Scientist: What does a small protein have to solve to hold this site? I see a helix lined with acidic side chains, a greasy patch next to it, and loops that carry positive charge.

Colleague: It has to do two things at once: bury nonpolar side chains against the greasy patch, and put suitable partners beside the charges around it. A charge buried without a partner is costly, and so is a greasy side chain left in water. The target is the Activator of Hsp90 ATPase homologue 1/2-like C-terminal domain-containing protein from Bacteroidota, and the binder is a minibinder of 93 residues. Everything said here about structure or binding comes from computer prediction, and none of it has been measured.

Scientist: Here are the two sequences.

Target: MSSEIYVEAQMLIRASIEDVFEAFINPDLTVNFWFTKSTGRLEEGETITWEWEMYDARSEVKVLQIVPNSLIKTEWGDPSSRVDYEFKKMKEGTLVIIKSYGFSQTGEDLLKIINDNTGGFTTVLDGCKAYLEHGINLNLIKDKFPKK
Starting binder: SFYPKDLTPENLEDLLKNGTSEDIREVAKNVFKDLQRVRVFVGALFILYVKGLVTVEAYYNFILRLRNIADDPEIRYSLDGYLEFLERKIAKQ

Backbone model:
Amino acid sequence: MSSEIYVEAQMLIRASIEDVFEAFINPDLTVNFWFTKSTGRLEEGETITWEWEMYDARSEVKVLQIVPNSLIKTEWGDPSSRVDYEFKKMKEGTLVIIKSYGFSQTGEDLLKIINDNTGGFTTVLDGCKAYLEHGINLNLIKDKFPKK
Amino acid sequence: SFYPKDLTPENLEDLLKNGTSEDIREVAKNVFKDLQRVRVFVGALFILYVKGLVTVEAYYNFILRLRNIADDPEIRYSLDGYLEFLERKIAKQ
């Protein structure tokens, strides 16, 4: 059953699969390219809270499954939806694939969330690549919607 | 400063491998003032490790020495996460 609407973003990150996976598991690393606060590491069966302080936004994150160096399945957002993170070993590094699905929105609201998530997850992956490959925080999430 | 002013791959590798108990206590005195300082310092070391500019063993031993003198539960939790990760990396070599 593959007819469900989903958003997909992917990026080759030129670092080992263990290091890339750790960057998504360990909030001390993830804050360098995505959210700004977290109540803990991603652990299977736990619920944690992410915050984007620049937007005064937060979400509870249910960690549904972790397969080390391979897969993270989560549910978060408002309204909540599924976000899966896949990690595939490549000769040059690690291919990260983010899939977002299970949307409850319809019509124009669905189109808006698809557009927002496609851009957002692509930005996350770009930031992760800059951070792990070059040690640079580009402030991509903060600068995405700057004040006028 | 809570960072060594001359944090270079070479100087950091030497500190990580050959640092005296006094050196480690001095780093801890500056870094353990709060969790934010720990995160910044240890996170910067992560990038040096990822780029191969410090060895995984040197990084691991340094974090272990800091962990052994850390009293704050949040700092201990953060350092333990790095130690578990690094132990797996060393075991795979």

Colleague: The binder's third and fifth helices make the starting interface. On the third, Arg39 forms a salt bridge with target Asp28, while Phe46 and Ile47 cover Leu29, Tyr131 and Leu132 of the target. On the fifth, Phe85 and Lys89 face the target's acidic helix, at Glu18, Asp19 and Glu22.

Scientist: Take the mutant with p.Ile69Ala and p.Tyr82Met. Binder Ile69, on the fourth helix, has no lasting contact with the target. Tyr82, on the fifth, only grazes target Asn26, Asp28 and Leu29. What happens?

Colleague: Computed binding goes up by a large margin, so this mutant becomes the parent sequence. Met82 now rests squarely against target Leu29, and Arg39 adds contact with Pro27 and a hydrogen bond to the backbone of Ser38. A flexible, nonpolar side chain probably suits Leu29 better than a tyrosine did, but the two mutations are not separated.

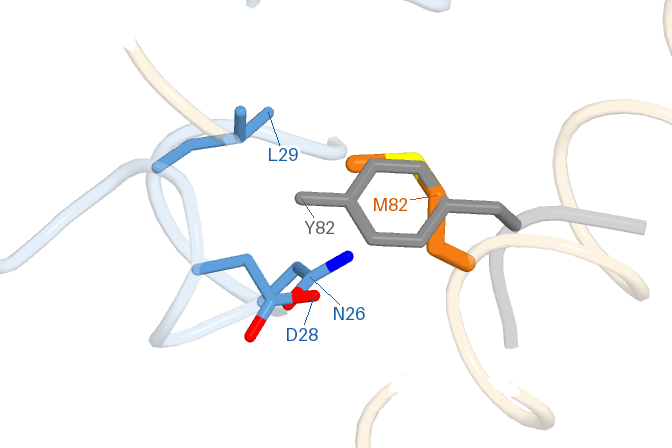
Close-up of p.Tyr82Met, with the old side chain in gray, the new one in orange and target residues Asn26, Asp28 and Leu29 in blue. Here and below, any dashes link polar atoms that lie close in one sampled model; the text follows the consensus of the predictions, so the two can differ.

Scientist: Next, p.Tyr77Phe with p.Ser78Lys, both on the fifth helix. Tyr77 hydrogen-bonds to target Glu43, and Ser78 to target Asp28. Lysine could offer Asp28 a full charge.

Colleague: It does, yet the mutant is predicted to destabilize the complex severely, and the parent sequence stays. Lys78 forms the salt bridge with Asp28, but Arg39 loses its own bridge there, along with its contacts to Pro27 and Ser38. The likely reason is that two positive side chains compete for one acid.

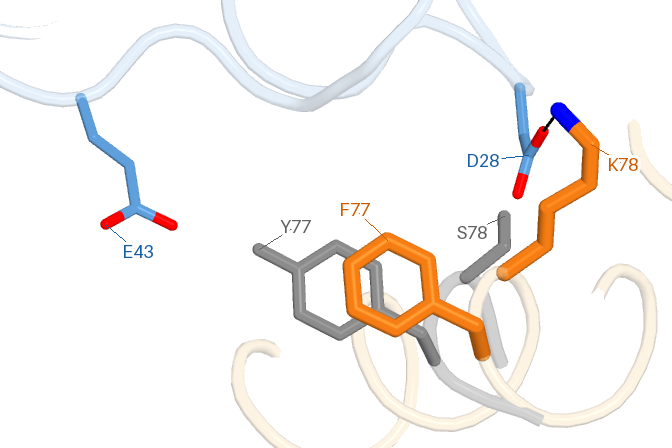
Close-up of p.Ser78Lys and p.Tyr77Phe, with target residues Asp28 and Glu43.

Scientist: What about p.Arg39Phe with p.Lys89Ser? Arg39 lies against target Pro27, Asp28 and Val31, bridges Asp28 and reaches the Ser38 backbone. Lys89 sits by Glu18 and pairs with Asp19.

Colleague: This mutant underperforms badly in silico and is dropped. The prediction no longer settles on a reliable placement for the binder, so there are no new contacts to read. Both mutations remove a positive charge that faces target acids, which may explain the loss, though not how it divides between them.

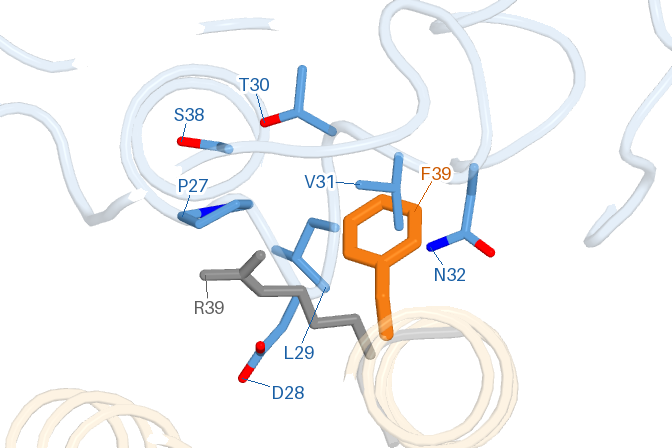
Close-up of p.Arg39Phe laid onto the earlier design's pose, with target residues Pro27, Asp28, Leu29, Thr30, Val31, Asn32 and Ser38.

Scientist: Now a single mutation, p.Met82Lys, where the methionine lies against target Leu29.

Colleague: Computed binding goes down steeply, and the parent sequence is kept. Lys82 makes only slight contact with Asn26 and Leu29, and Tyr49, over on the third helix, loses its hold on target Asp19. A charged side chain is probably a poor partner for Leu29.

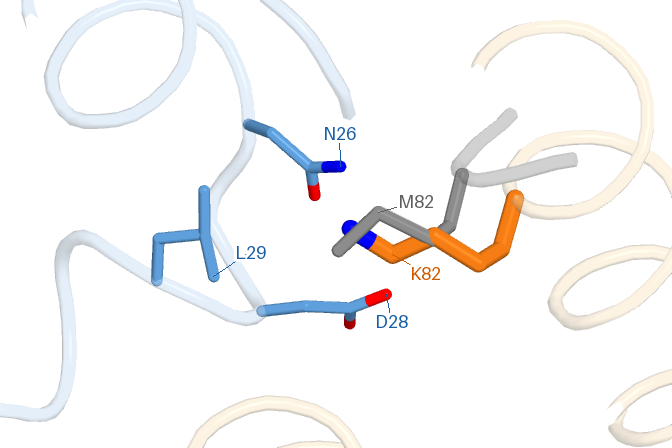
Close-up of p.Met82Lys, with target residues Asn26, Asp28 and Leu29.

Scientist: Then p.Val40Lys, on the third helix. The valine just brushes target Asn32.

Colleague: Computed binding stays about level, so the parent sequence does not change. Lys40 brushes Asn32 as lightly as the valine did. With so little contact either way, the side chain here seems to matter little.

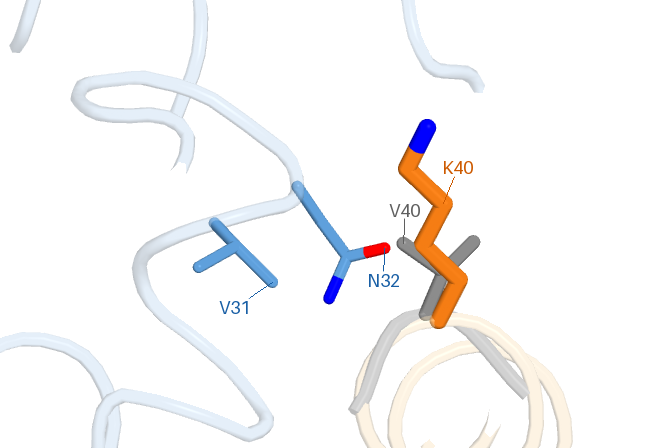
Close-up of p.Val40Lys, with target residues Val31 and Asn32.

Scientist: Consider p.Met82Arg with p.Arg88Ser. Met82 covers target Leu29, while Arg88, further along the fifth helix, sits near target Arg41, positive beside positive. One mutation adds a charge and the other removes one.

Colleague: The mutant is predicted to destabilize the complex strongly, and it is not carried forward. No dependable arrangement of the two proteins emerges. Arginine at 82 puts a charge by Leu29, just as lysine did, so that is the likelier culprit, but p.Arg88Ser is never isolated.

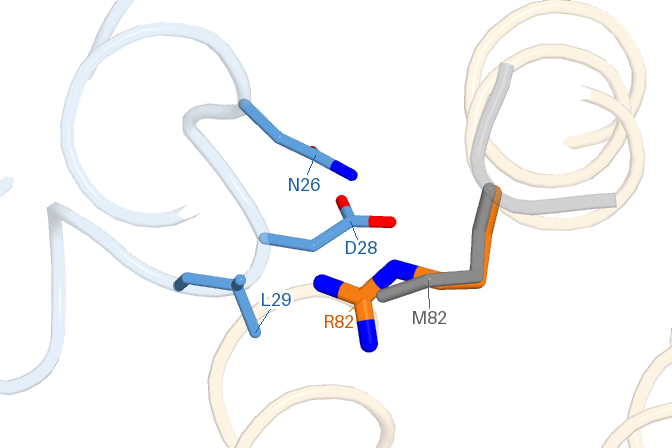
Close-up of p.Met82Arg laid onto the earlier design's pose, with target residues Asn26, Asp28 and Leu29.

Scientist: Three mutations on the third helix: p.Gly43Met, p.Phe46His and p.Ile47Glu. The backbone of Gly43 hydrogen-bonds to target Tyr131, Phe46 lies against Asp19 and Leu29, and Ile47 against Tyr131, Leu132 and Gly135.

Colleague: This one falls far behind the parent sequence in silico, and the parent stays. The predicted placement is again unreliable. The mutant swaps two nonpolar side chains for polar ones and adds bulk at a glycine, so a weakened greasy contact is a fair inference, but no single mutation can be blamed.

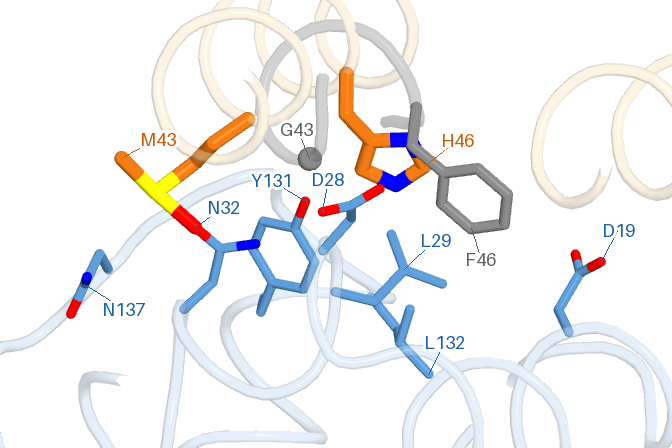
Close-up of p.Gly43Met and p.Phe46His, with target residues Asp19, Asp28, Leu29, Asn32, Tyr131, Leu132 and Asn137.

Scientist: What of p.Asp71Thr? That aspartate sits in a loop with no lasting contact to the target.

Colleague: There is no real change in computed binding, and the parent sequence stands. Thr71 makes no lasting contact either, which fits a position away from the interface.

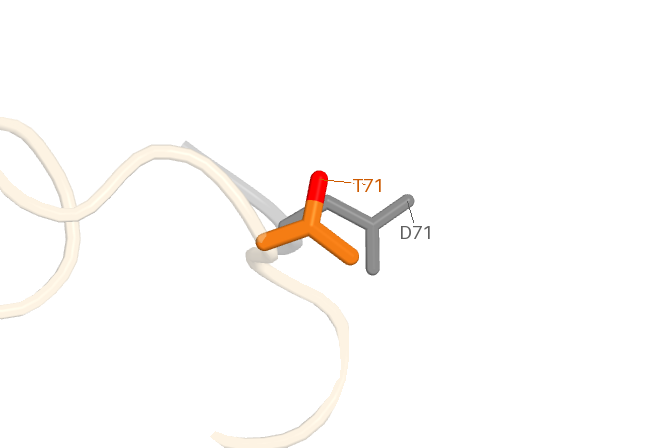
Close-up of p.Asp71Thr, where no target residue is close enough to be drawn.

Scientist: Now p.Tyr49Gln with p.Tyr77Phe. Tyr49 hydrogen-bonds to target Asp19 and lies against it, and Tyr77 hydrogen-bonds to target Glu43. Two hydrogen bonds are at stake.

Colleague: Both disappear, yet the mutant performs about as well as the parent sequence in silico, which is kept. Gln49 only skims Asp19 and Phe77 finds no lasting partner, while Val50 gains contact with Asp19. Perhaps these bonds at the rim are worth little in the prediction. The result also makes p.Tyr77Phe an unlikely main cause of the earlier collapse alongside p.Ser78Lys.

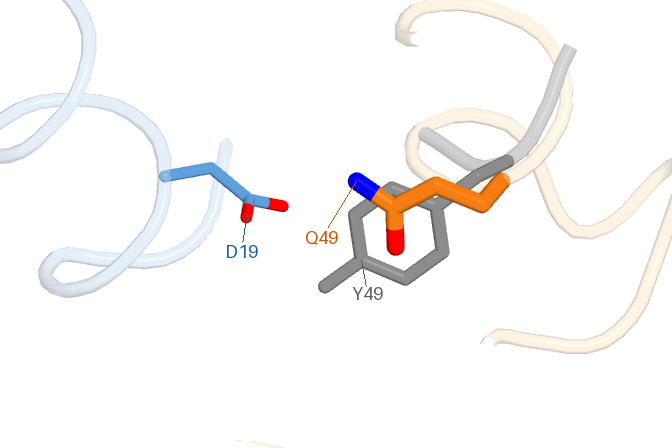
Close-up of p.Tyr49Gln, with target residue Asp19.

Scientist: Next, p.Val40Lys again, now with p.Thr55Ser and p.Asp71Thr. Val40 grazes target Asn32, and the other two sit in loops without lasting target contact.

Colleague: Computed binding barely moves, and the parent sequence remains. Lys40 still only grazes Asn32, and neither Ser55 nor Thr71 gains a contact. All three positions seem to lie at or beyond the edge of the interface.

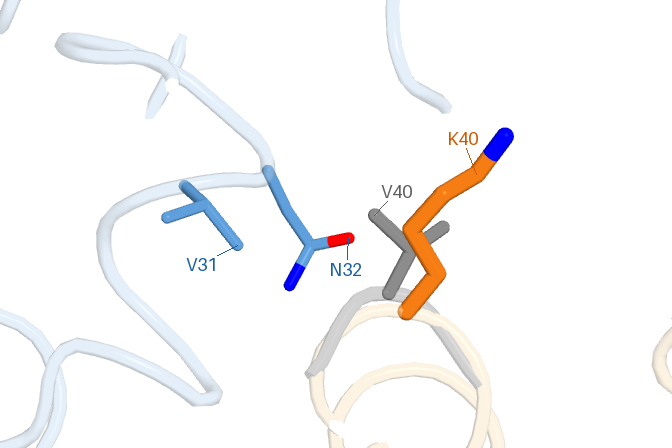
Close-up of p.Val40Lys in this mutant, with target residues Val31 and Asn32.

Scientist: How about p.Arg39Tyr with p.Ile47Tyr? Arg39 bridges target Asp28, touches Pro27 and Val31 and bonds to the Ser38 backbone. Ile47 covers Tyr131, Leu132 and Gly135.

Colleague: The mutant is predicted to destabilize the complex, plainly though not drastically, and it is set aside. Tyr39 still covers Pro27, Asp28 and Val31 but cannot replace the salt bridge. Tyr47 bonds to the backbone of His134 and loses Tyr131 and Leu132, while Met82 loses Leu29. Lost charge pairing and lost greasy contact could both contribute, in unknown shares.

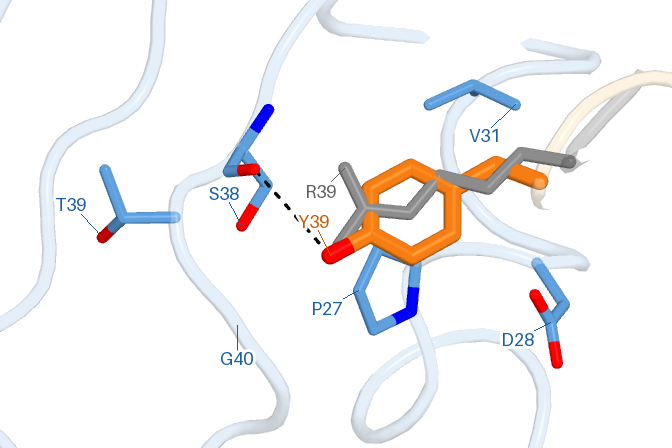
Close-up of p.Arg39Tyr, with target residues Pro27, Asp28, Val31, Ser38, Thr39 and Gly40.

Scientist: And p.Leu48Val? It is on the third helix, but Leu48 has no lasting contact with the target.

Colleague: Computed binding is essentially unchanged, so the parent sequence stays as it is. Val48 makes no lasting contact either, and swapping one nonpolar side chain for a slightly smaller one is a mild change.

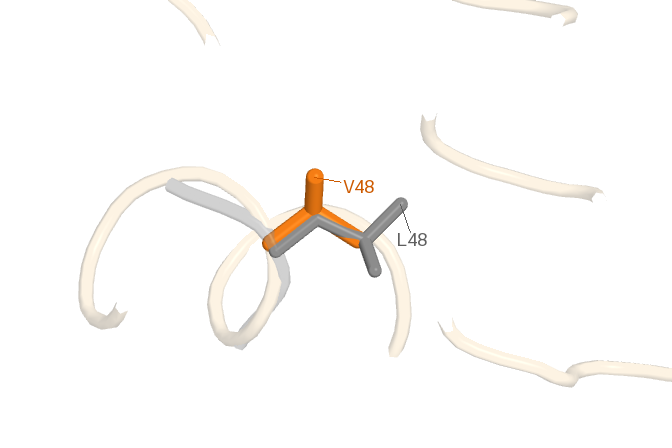
Close-up of p.Leu48Val, where no target residue is close enough to be drawn.

Scientist: Now p.Gly19Ala, in a loop, together with p.Val40Lys and p.Leu48Val. Gly19 and Leu48 have no lasting target contact, and Val40 merely brushes Asn32.

Colleague: This mutant outperforms the parent sequence in silico and replaces it. None of the three new side chains holds the target, though Phe85 gains contact with Asp19. Two of the mutations are neutral when tried alone, and p.Gly19Ala is never tried alone, so the gain may come from it or from the combination. The contacts do not settle which.

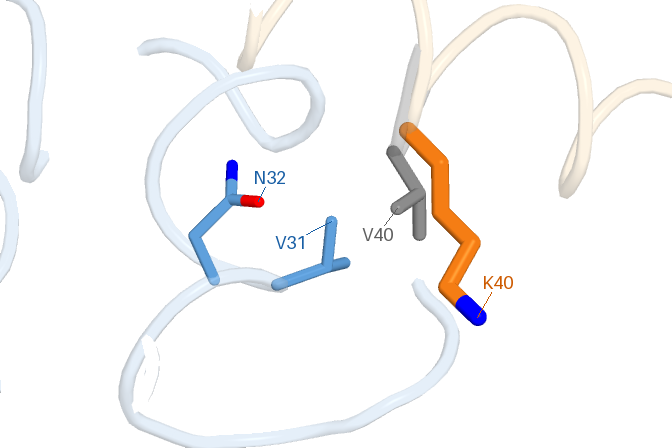
Close-up of p.Val40Lys in this mutant, with target residues Val31 and Asn32.

Scientist: On the fifth helix, p.Lys89Tyr. In the parent sequence, Lys89 forms a salt bridge with target Asp19.

Colleague: Computed binding goes down clearly, and the mutant is not kept. Tyr89 finds no lasting partner, and Phe85 loses its contact with Asp19. The backbone of Gly81 does gain a hydrogen bond to target Arg41, which evidently does not compensate. A neutral tyrosine cannot supply the positive charge that the acidic helix favors.

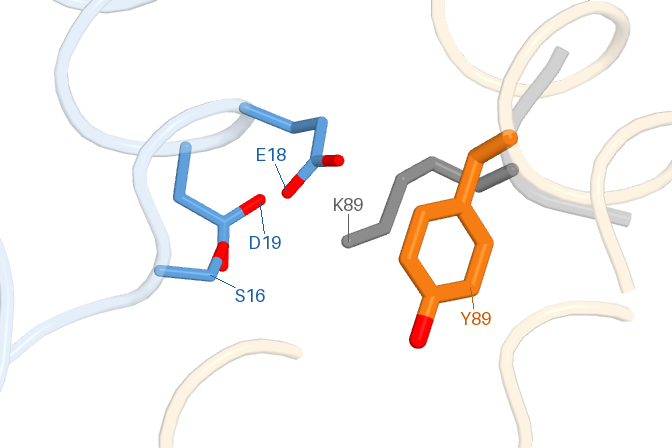
Close-up of p.Lys89Tyr, with target residues Ser16, Glu18 and Asp19.

Scientist: Then p.Leu45Thr, on the third helix, where the leucine has no lasting contact with the target.

Colleague: The mutant is predicted to stabilize the complex, and it becomes the parent sequence. Thr45 does not hold the target either, so the contacts offer no explanation. A polar side chain may simply suit a position that does not face the target.

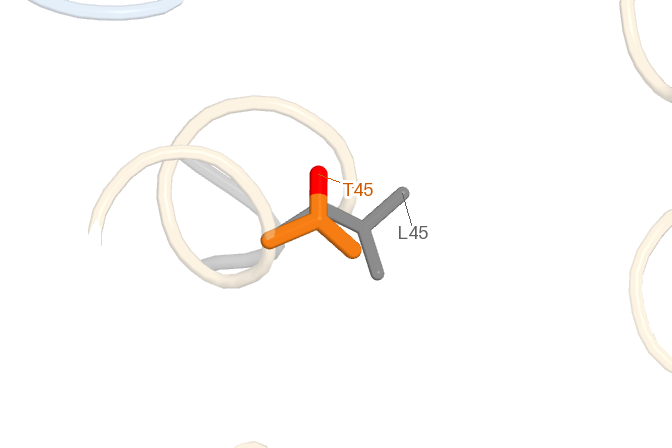
Close-up of p.Leu45Thr, where no target residue is close enough to be drawn.

Scientist: Back to the fifth helix with p.Ser78Tyr. Ser78 hydrogen-bonds to target Asp28, and tyrosine offers far more surface.

Colleague: It uses that surface, but the mutant underperforms in silico by a clear margin, and the parent sequence is retained. Tyr78 lies against target Pro27 and Gly40 and bonds to the backbone of Thr39 and Gly40, while the bond to Asp28 is gone. Perhaps the extra bulk strains a place that suits a small side chain. More contacts do not guarantee better predicted binding.

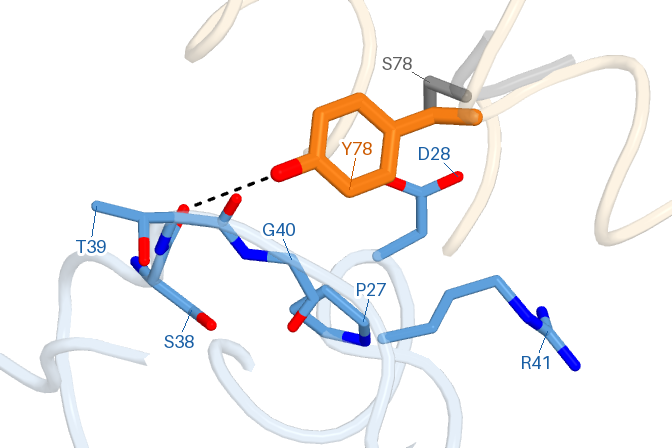
Close-up of p.Ser78Tyr, with target residues Pro27, Asp28, Ser38, Thr39, Gly40 and Arg41.

Scientist: Another triple: p.Gly43Ser, p.Ile47Gln and p.Phe85Asn. The Gly43 backbone bonds to target Tyr131, Ile47 covers Tyr131, Leu132 and Gly135, and Phe85 lies along Glu18, Asp19 and Glu22.

Colleague: Computed binding drops heavily, and the parent sequence stays. The model finds no trustworthy pose. Two nonpolar side chains become polar, which probably weakens the greasy contact, but the three mutations cannot be told apart.

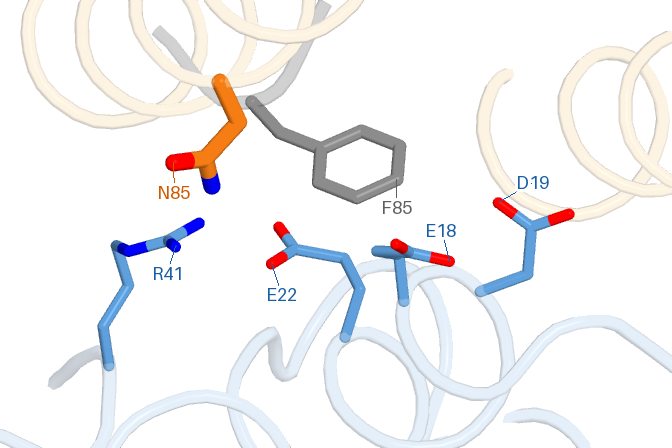
Close-up of p.Phe85Asn laid onto the earlier design's pose, with target residues Glu18, Asp19, Glu22 and Arg41.

Scientist: So which sequence comes out on top?

Colleague: The p.Leu45Thr mutant, which also carries p.Ile69Ala, p.Tyr82Met, p.Gly19Ala, p.Val40Lys and p.Leu48Val. Its computed binding is far better than that of the starting design.

Final binder: SFYPKDLTPENLEDLLKNATSEDIREVAKNVFKDLQRVRKFVGATFIVYVKGLVTVEAYYNFILRLRNAADDPEIRYSLDGMLEFLERKIAKQ

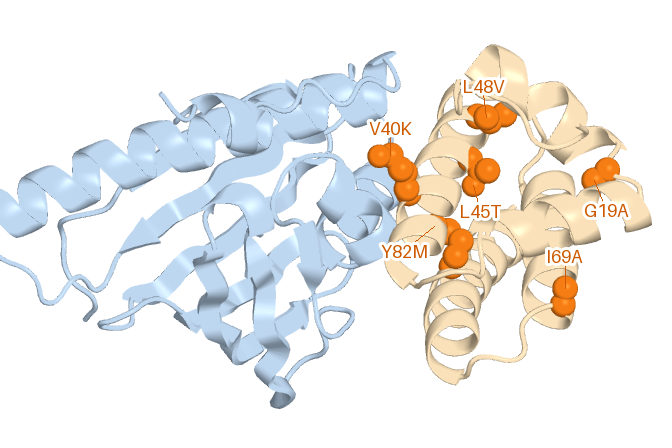
The whole final complex, with the target in pale blue, the binder in pale orange and the side chains that differ from the start as orange spheres.

Scientist: What, then, does this target want from a binder?

Colleague: The predictions favor a nonpolar, flexible side chain at 82, against target Leu29. Methionine does well there, while lysine alone is very costly and arginine fails in company. They favor a positive charge at 89, facing Glu18 and Asp19, since tyrosine alone weakens the prediction. Arginine at 39, paired with Asp28, also looks important, but both of its replacements are tested alongside another mutation.

Scientist: And the rest of the third and fifth helices?

Colleague: Keep 78 small. Tyrosine there lowers predicted binding, and lysine seems to disturb Arg39. Keeping Ile47 and Phe46 nonpolar, against the patch around Leu29, Tyr131 and Leu132, is the cautious choice, as is keeping Phe85 beside the acidic helix and glycine at 43. The evidence for these four comes only from combined mutants. Tyr49 and Tyr77 appear more forgiving, at least when changed together to glutamine and phenylalanine.

Scientist: What about positions that don't touch the target?

Colleague: They are still worth exploring. Changes at 40, 48 and 71 are neutral in the mutants that test them alone, yet p.Leu45Thr raises predicted binding without touching the target. What to avoid is a charge against Leu29, a lost positive charge opposite the acids, a second positive side chain crowding Asp28, and the assumption that a new contact always pays for the one it replaces.